Biochemist: The target is a nucleotidyltransferase from Thiorhodococcus minor: MNRDRSSLTIDQPTLERVCRTHRIRRLSLFGSQLKGTANPDSDVDLLVEFDPGAHPTLLDLAQIEIELSQALGGKKVDVRTPEDLSRFFRDDVLNMAEVQYVAE

The starting nanobody, numbered sequentially along its chain, is: QVQLQESGGGLVQAGGSLRLSCAASRSLSSSADMNWYRQPPGMQRELVATILGSGLPLYADSVKGRFTISRDRARNTVYLQMNSLKPEDTGVYYCNALDTDRRGLSSYEYWGQGTQVTVSS

Modelled complex:
């Protein structure tokens, strides 16, 4: 386990393109990938914050997960928004998350 | 359909421990989140702990350090170990599963019937 970094391989240019295309303002890694408890089959937990005017549908979110999976070496991703998180856990997740992309 | 059945509730003195179990009638997807809620007497149901599909446990502030959620996938069972119990932990504890598969465009939520926990002073 590395103290400060996920061992995940990230295609950064692809990740940035996906985020711009889908109006993602901020994308962060959290969960088991950061704690070093992930096995090869573990989902990758991603925290996604959309532009305030973006209103993704379920179909949009499914497409986003497919495209982000491609940027992460084909690993299965689980996209979460701050609204998906209980207000009792939200700060904990935000504090542990490692930012991978921020919109300009 | 998935049925969730809680067990392990009861009467315990303050400072004591209980372990709740939630058995699912079938395997849930590997992505399913499992949650414990509680409903104190005369109050609304509140989220207590979550274990995400990835295995990440998350806790409400009121129970951090005292409660531990864990999952045994082979037994289709989620546990809530409750230590250092206080009278304010009294309530009906419900198991909940959120089974969302966005690639399959499906989302299912399941609730157990609840198990009573009573902590006496």
């Amino acid at each position: 386990m590395n103290r400060d970094r996920s061992s995940l391989t990230i295609d950064q240019p692809t990740l940035e393109r996906v985020c711009r295309t889908h109006r993602i303002r901020r994308l962060s890694l959290f969960g088991s990938q950061l704690k070093g408890t992930a096995n090869p089959d573990s989902d990758v937990d991603l925290l996604v914050e959309f532009d305030p005017g973006a209103h993704p549908t379920l179909l949009d979110l499914a497409q986003i997960e497919i495209e982000l999976s491609q940027a992460l070496g084909g690993k299965k991703v689980d996209v979460r928004t701050p609204e998906d998180l209980s207000r009792f856990f939200r700060d904990d997740v935000l504090n542990m998350a490692e930012v991978q992309y921020v919109a300009e | 359909q998935v049925q969730l059945q809680e067990s392990g509730g009861g009467l315990v003195q303050a400072g004591g421990s209980l372990r709740l179990s939630c058995a699912a009638s079938r395997s849930l997807s590997s992505s399913a989140d499992m949650n414990w809620y509680r409903q104190p007497p005369g109050m609304q149901r509140e989220l207590v702990a979550t274990i995400l599909g990835s295995g990440l446990p998350l806790y409400a502030d009121s129970v951090k350090g005292r409660f531990t959620i864990s999952r045994d996938r082979a037994r289709n069972t989620v546990y809530l170990q409750m230590n250092s119990l206080k009278p304010e932990d009294t309530g009906v504890y419900y198991c909940n599963a959120l089974d969302t598969d966005r690639r399959g465009l499906s989302s299912y939520e399941y609730w157990g019937q609840g198990t009573q926990v009573t902590v006496s002073s």

Structural biologist: Every structure and binding effect here is computed, not measured.

Biochemist: Binder R103, in CDR3, rests against target I66 and hydrogen-bonds to S69. Give me a call on R103→S: keep, cut, or indifferent?

Structural biologist: Indifferent; predicted binding is flat, so R103 stays. Serine makes no lasting contact, which suggests the arginine's contacts contribute little.

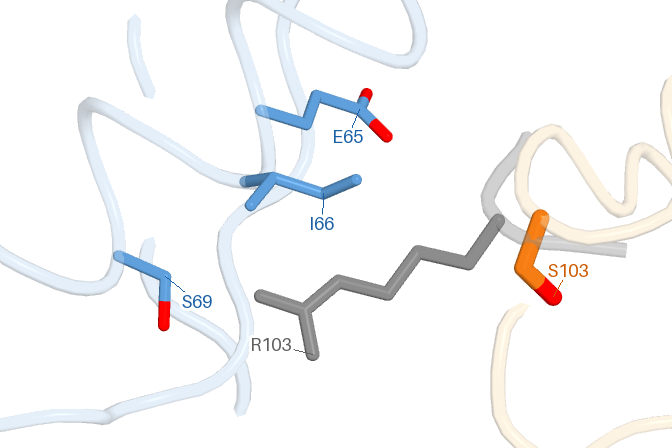
R103→S near target E65, I66 and S69, with the old side chain gray, the new one orange and target residues blue. Here and below, any dashes link polar atoms that lie close in one sampled model; a bond that most other predictions lack is treated as absent in the text.

Biochemist: Binder L58, in CDR2, lies against target F89 and V93. Which direction does binding move with L58→Y?

Structural biologist: Sharply downward, in the prediction. The mutant has no reliable pose, so contacts cannot explain it. Perhaps this greasy patch accommodates a hydroxyl poorly.

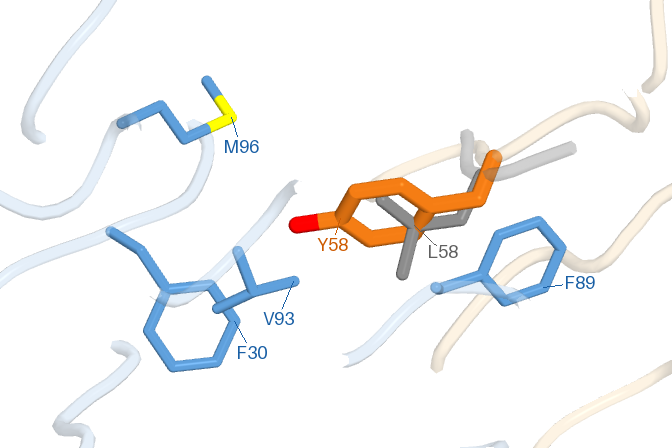
L58→Y near target F30, F89, V93 and M96.

Biochemist: In CDR2, binder L52 touches target F30, while binder Y59 grazes target F88, F89 and D92. How does L52→M with Y59→M compare with the best design so far?

Structural biologist: It matches it closely in predicted affinity, and neither swap is kept. M52 touches target F30 and R80, while M59 only brushes F89. Flexible, nonpolar methionine may be a fair substitute for leucine.

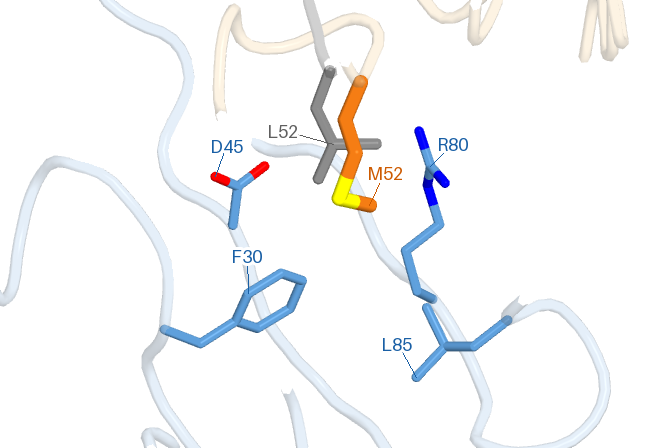
L52→M near target F30, D45, R80 and L85.

Biochemist: Binder S54, in CDR2, hydrogen-bonds to target D45. Binder R102, in CDR3, lies along target L61, A62 and E65, forms salt bridges with E65 and D84, and hydrogen-bonds to the V79 backbone. After S54→E with R102→H, does binding go down?

Structural biologist: No, it is predicted to stay level, and neither is adopted. H102 keeps the helix contacts and hydrogen-bonds to target E65, without salt bridges. E54 sits against the like-charged target D43 and D45. New hydrogen bonds from binder S30 and S31 to target D43 and R80 may compensate.

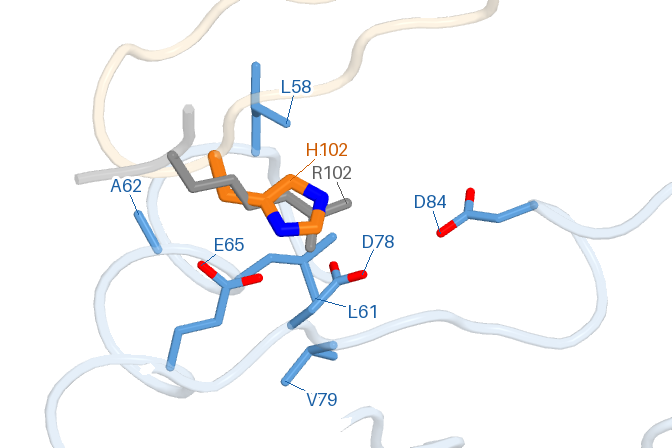
R102→H near target L61, A62, E65, V79 and D84.

Biochemist: Back to binder L52, against target F30. Up, down, or flat: how does L52→R affect binding?

Structural biologist: Down, by a large predicted margin. No trustworthy pose emerges, so I can only suggest that a long, charged side chain fits badly beside that aromatic ring.

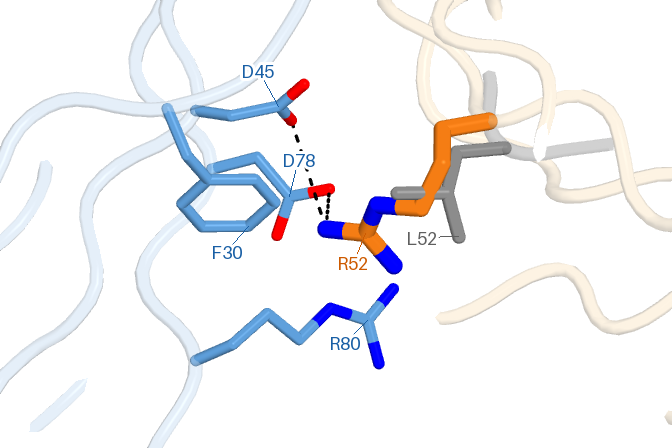
L52→R near target F30, D45, D78 and R80.

Biochemist: Binder L58 still meets target F89 and V93. Keep, cut, or indifferent on L58→F?

Structural biologist: Keep; predicted binding improves, making this the best design so far. F58 reaches target F88, F89, D92, V93 and M96. The ring probably fills this largely hydrophobic patch better than leucine, without tyrosine's hydroxyl to accommodate.

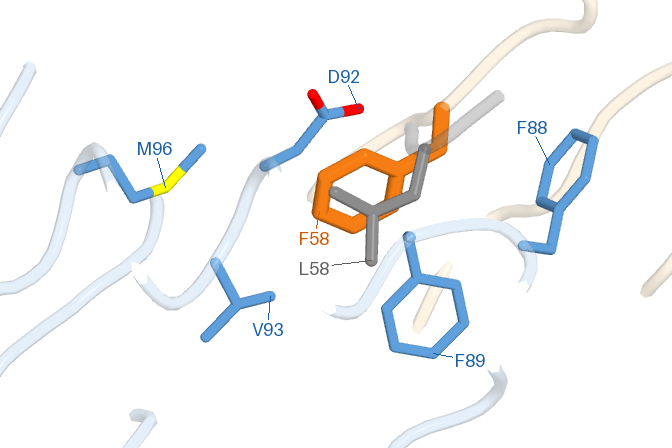
L58→F near target F88, F89, D92, V93 and M96.

Biochemist: Binder S30, in CDR1, hydrogen-bonds to target K76. Which way does binding move with S30→K?

Structural biologist: Downward, as modelled. K30 merely skims target K76. The likely cost is trading a hydrogen bond for neighboring positive charges.

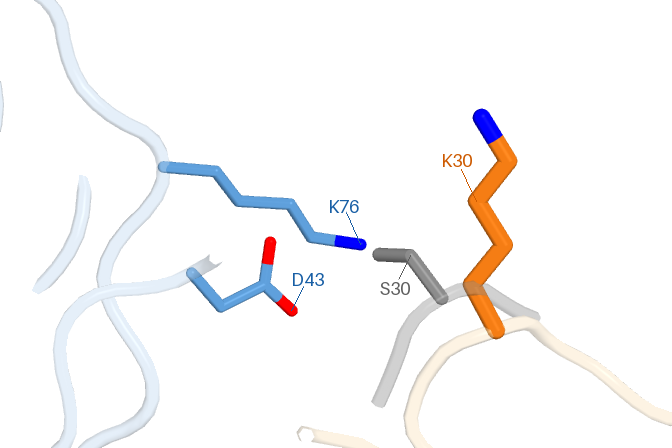
S30→K near target D43 and K76.

Biochemist: Binder T50, in CDR2, touches target F88 and F89, part of the patch under binder F58. How does T50→V with F58→L compare with the best design so far?

Structural biologist: It falls short in predicted affinity. V50 retains only target F89, and L58 only F89 and V93. Undoing the phenylalanine gain could account for this; valine's own effect is not isolated.

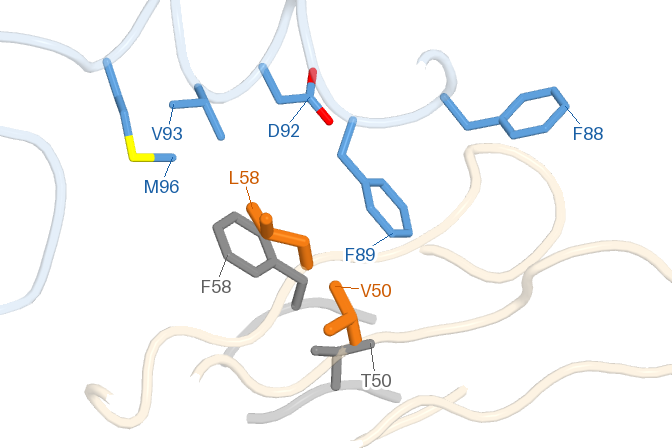
F58→L and T50→V near target F88, F89, D92, V93 and M96.

Biochemist: Binder L56, in CDR2, covers target F30 and G31, and binder R102 pairs with target E65 and D84. After L56→S with R102→N, does binding drop?

Structural biologist: Yes, the predicted drop is large. S56 keeps target G31 and hydrogen-bonds to D45 and the S32 backbone, but leaves F30. N102 holds no stable contact. Lost packing and lost salt bridges may both contribute.

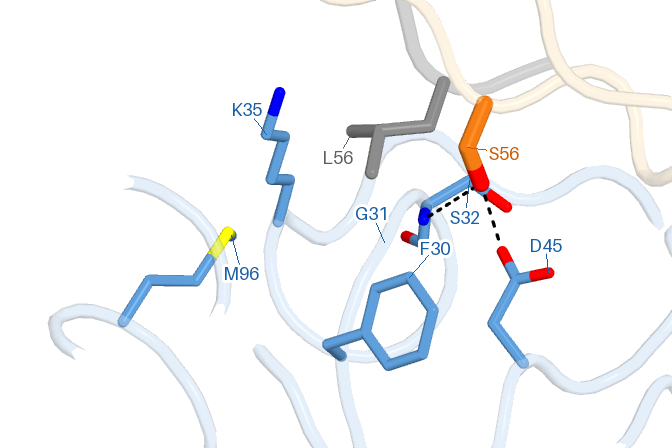
L56→S near target F30, G31, S32 and D45.

Biochemist: Take binder R102 alone, with those bridges to target E65 and D84. Up, down, or flat for R102→K?

Structural biologist: Up, in the prediction, so K102 joins F58 in the best design so far. Lysine preserves the contacts with target L61, A62, E65 and V79, but bridges to D78 instead of D84. Its compact charged tip may fit better between E65 and D78.

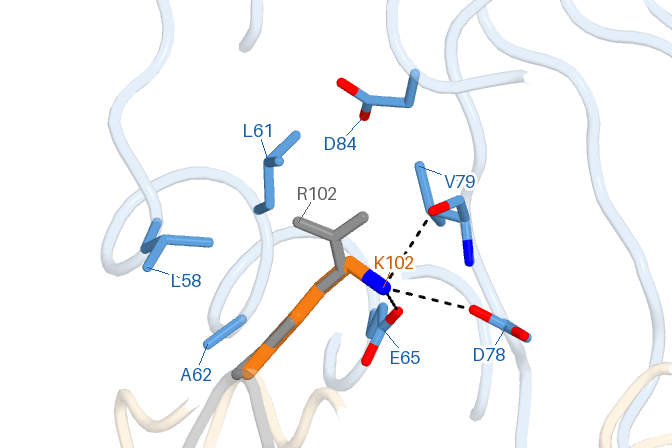
R102→K near target L61, A62, E65, D78, V79 and D84.

Biochemist: Binder L56 sits on target F30 and G31. What is your call on L56→F: keep, cut, or indifferent?

Structural biologist: Indifferent; computed binding is flat, so leucine stays. F56 touches target G31, S32 and M96 but gives up F30, apparently an even trade.

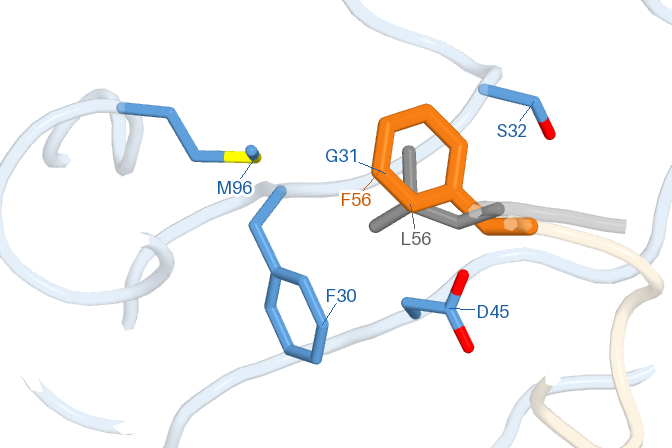
L56→F near target F30, G31, S32 and M96.

Biochemist: Binder L52 now contacts target F89, and binder L105, in CDR3, contacts target L58 and L59. Which direction does binding take with L52→I and L105→I?

Structural biologist: Downward, by prediction. I52 retains target F89, but I105 has no persistent contact, and binder K102 loses its packing against target A62 and E65. Branching near the backbone may shift CDR3, though neither swap can be blamed alone.

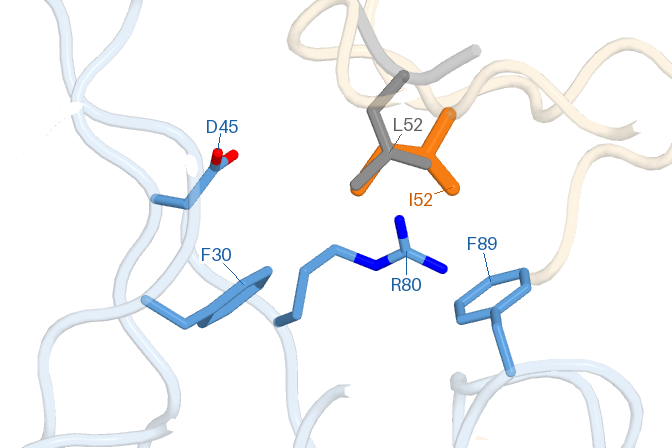
L52→I near target F30, D45, R80 and F89.

Biochemist: Binder F58 spans target F89, D92, V93 and M96. How does F58→L alone compare with the best design so far?

Structural biologist: Its expected affinity falls short. Leucine reaches only target F89 and V93. Binder K64 gains a salt bridge to target D92, but that seemingly cannot replace the ring's broader coverage.

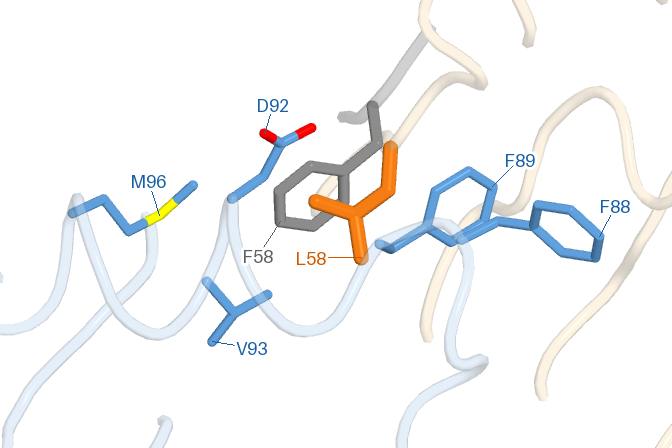
F58→L near target F89, D92, V93 and M96.

Biochemist: Binder T50 leans on target F89. After T50→M, does binding go down?

Structural biologist: Yes, modelled binding goes down. M50 still touches target F89, and binder L47 and L52 even gain contacts, so the contacts do not explain the loss.

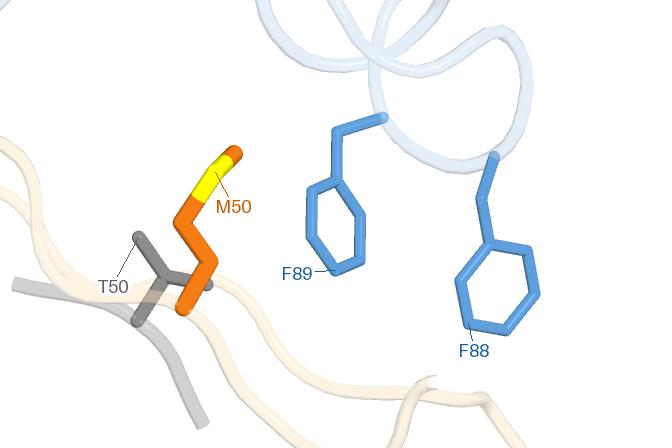
T50→M near target F88 and F89.

Biochemist: Consider binder F58 again, on target F89, D92, V93 and M96. Up, down, or flat for F58→A?

Structural biologist: Down, and steeply, in the prediction. A58 contacts only target F88 and F89. A methyl group is presumably much too small to cover the patch.

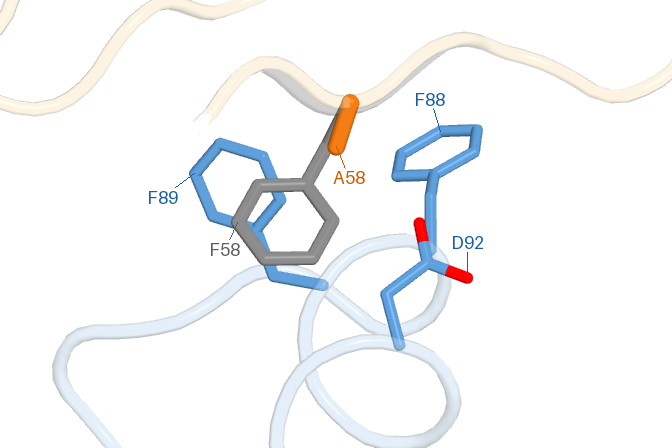
F58→A near target F88, F89 and D92, with the old binder laid onto the new pose.

Biochemist: Binder L56 meets target F30 and G31, and binder L105 meets target L58 and L59. Keep, cut, or indifferent on L56→F with L105→G?

Structural biologist: Keep; predicted binding improves, and both enter the best design so far. F56 contacts target G31, S32, K35 and M96, while G105 hardly reaches the target leucines. Since L56→F alone is flat, glycine appears to matter, by itself or together with F56. Its flexibility may let CDR3 settle more comfortably.

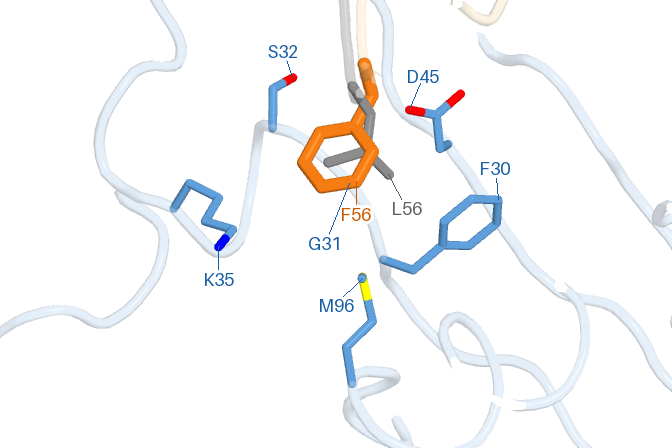
L56→F near target F30, G31, S32, K35 and M96.

Biochemist: Binder Y59 just brushes target F88. Where does binding move with Y59→I?

Structural biologist: Nowhere; the prediction is flat, and tyrosine stays. I59 only grazes target F89, so this position is probably peripheral.

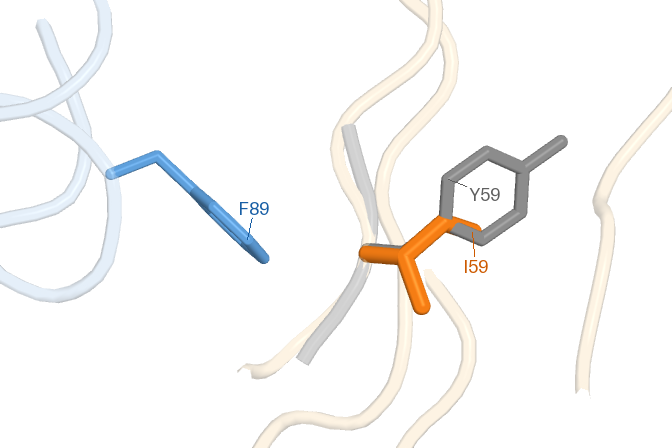
Y59→I near target F89.

Biochemist: Binder F58 still covers target F89, D92, V93 and M96. How does the F58→Y mutant compare with the best design so far?

Structural biologist: It falls short in computed affinity. Y58 keeps only target F89 and V93, and binder F56 loses target M96. The hydroxyl may be costly to bury, or may nudge both rings out of place.

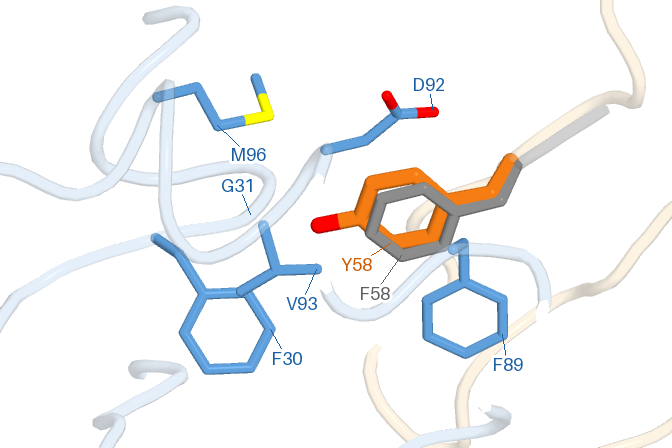
F58→Y near target F89, D92, V93 and M96.

Biochemist: Binder F56 lies over target G31, S32, K35 and M96. After F56→Y, does binding fall?

Structural biologist: No, predicted binding stays level, and phenylalanine remains. Y56 makes the same contacts, suggesting there is room for a hydroxyl here.

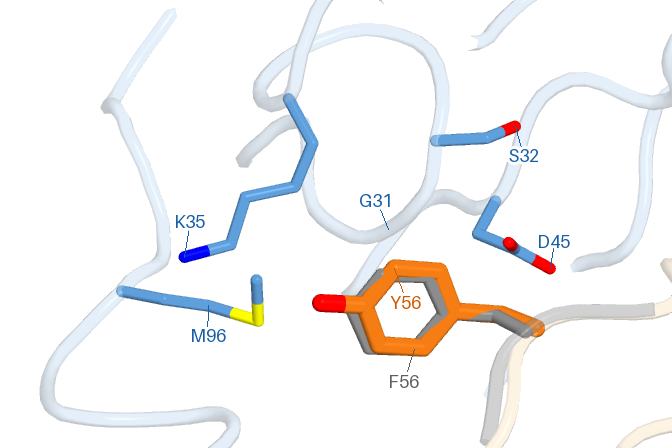
F56→Y near target G31, S32, K35 and M96.

Biochemist: Which design is best overall?

Structural biologist: The one carrying L56→F, L58→F, R102→K and L105→G. It is predicted to bind far better than the start, with moderate confidence in the modelled interface. Its sequence is: QVQLQESGGGLVQAGGSLRLSCAASRSLSSSADMNWYRQPPGMQRELVATILGSGFPFYADSVKGRFTISRDRARNTVYLQMNSLKPEDTGVYYCNALDTDKRGGSSYEYWGQGTQVTVSS

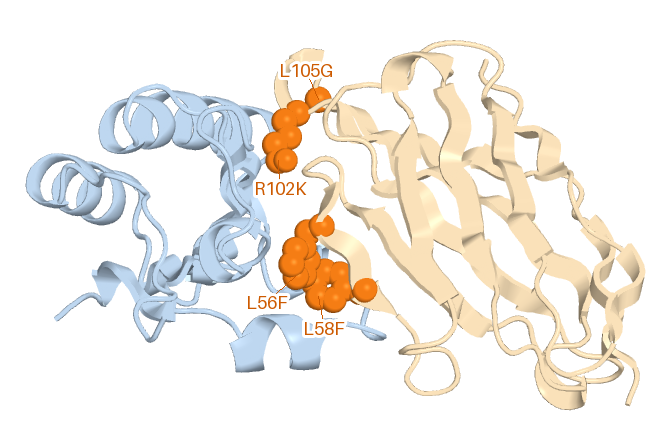
The whole final complex, with the target pale blue, the binder pale orange and side chains that differ from the start as orange spheres.

Biochemist: What does this target want from a binder?

Structural biologist: The predictions favor two main anchors. At binder position 58, phenylalanine covers target F89, V93 and M96, where leucine, tyrosine and alanine all do worse. At binder 102, lysine does better than arginine, pairing with target E65 and D78 while lying along the helix.

Around them, binder 56 accepts leucine, phenylalanine or tyrosine near target G31, and glycine at binder 105 is favored alongside F56. Binder 52 suits leucine and seems to tolerate methionine. Binder D33 and S54 supply polar contacts to target R80 and D45, though their individual worth is untested, while binder 59 and 103 appear forgiving.

The predictions argue against arginine at binder 52, lysine at 30 and methionine at 50, and against the pairs L56→S with R102→N and L52→I with L105→I.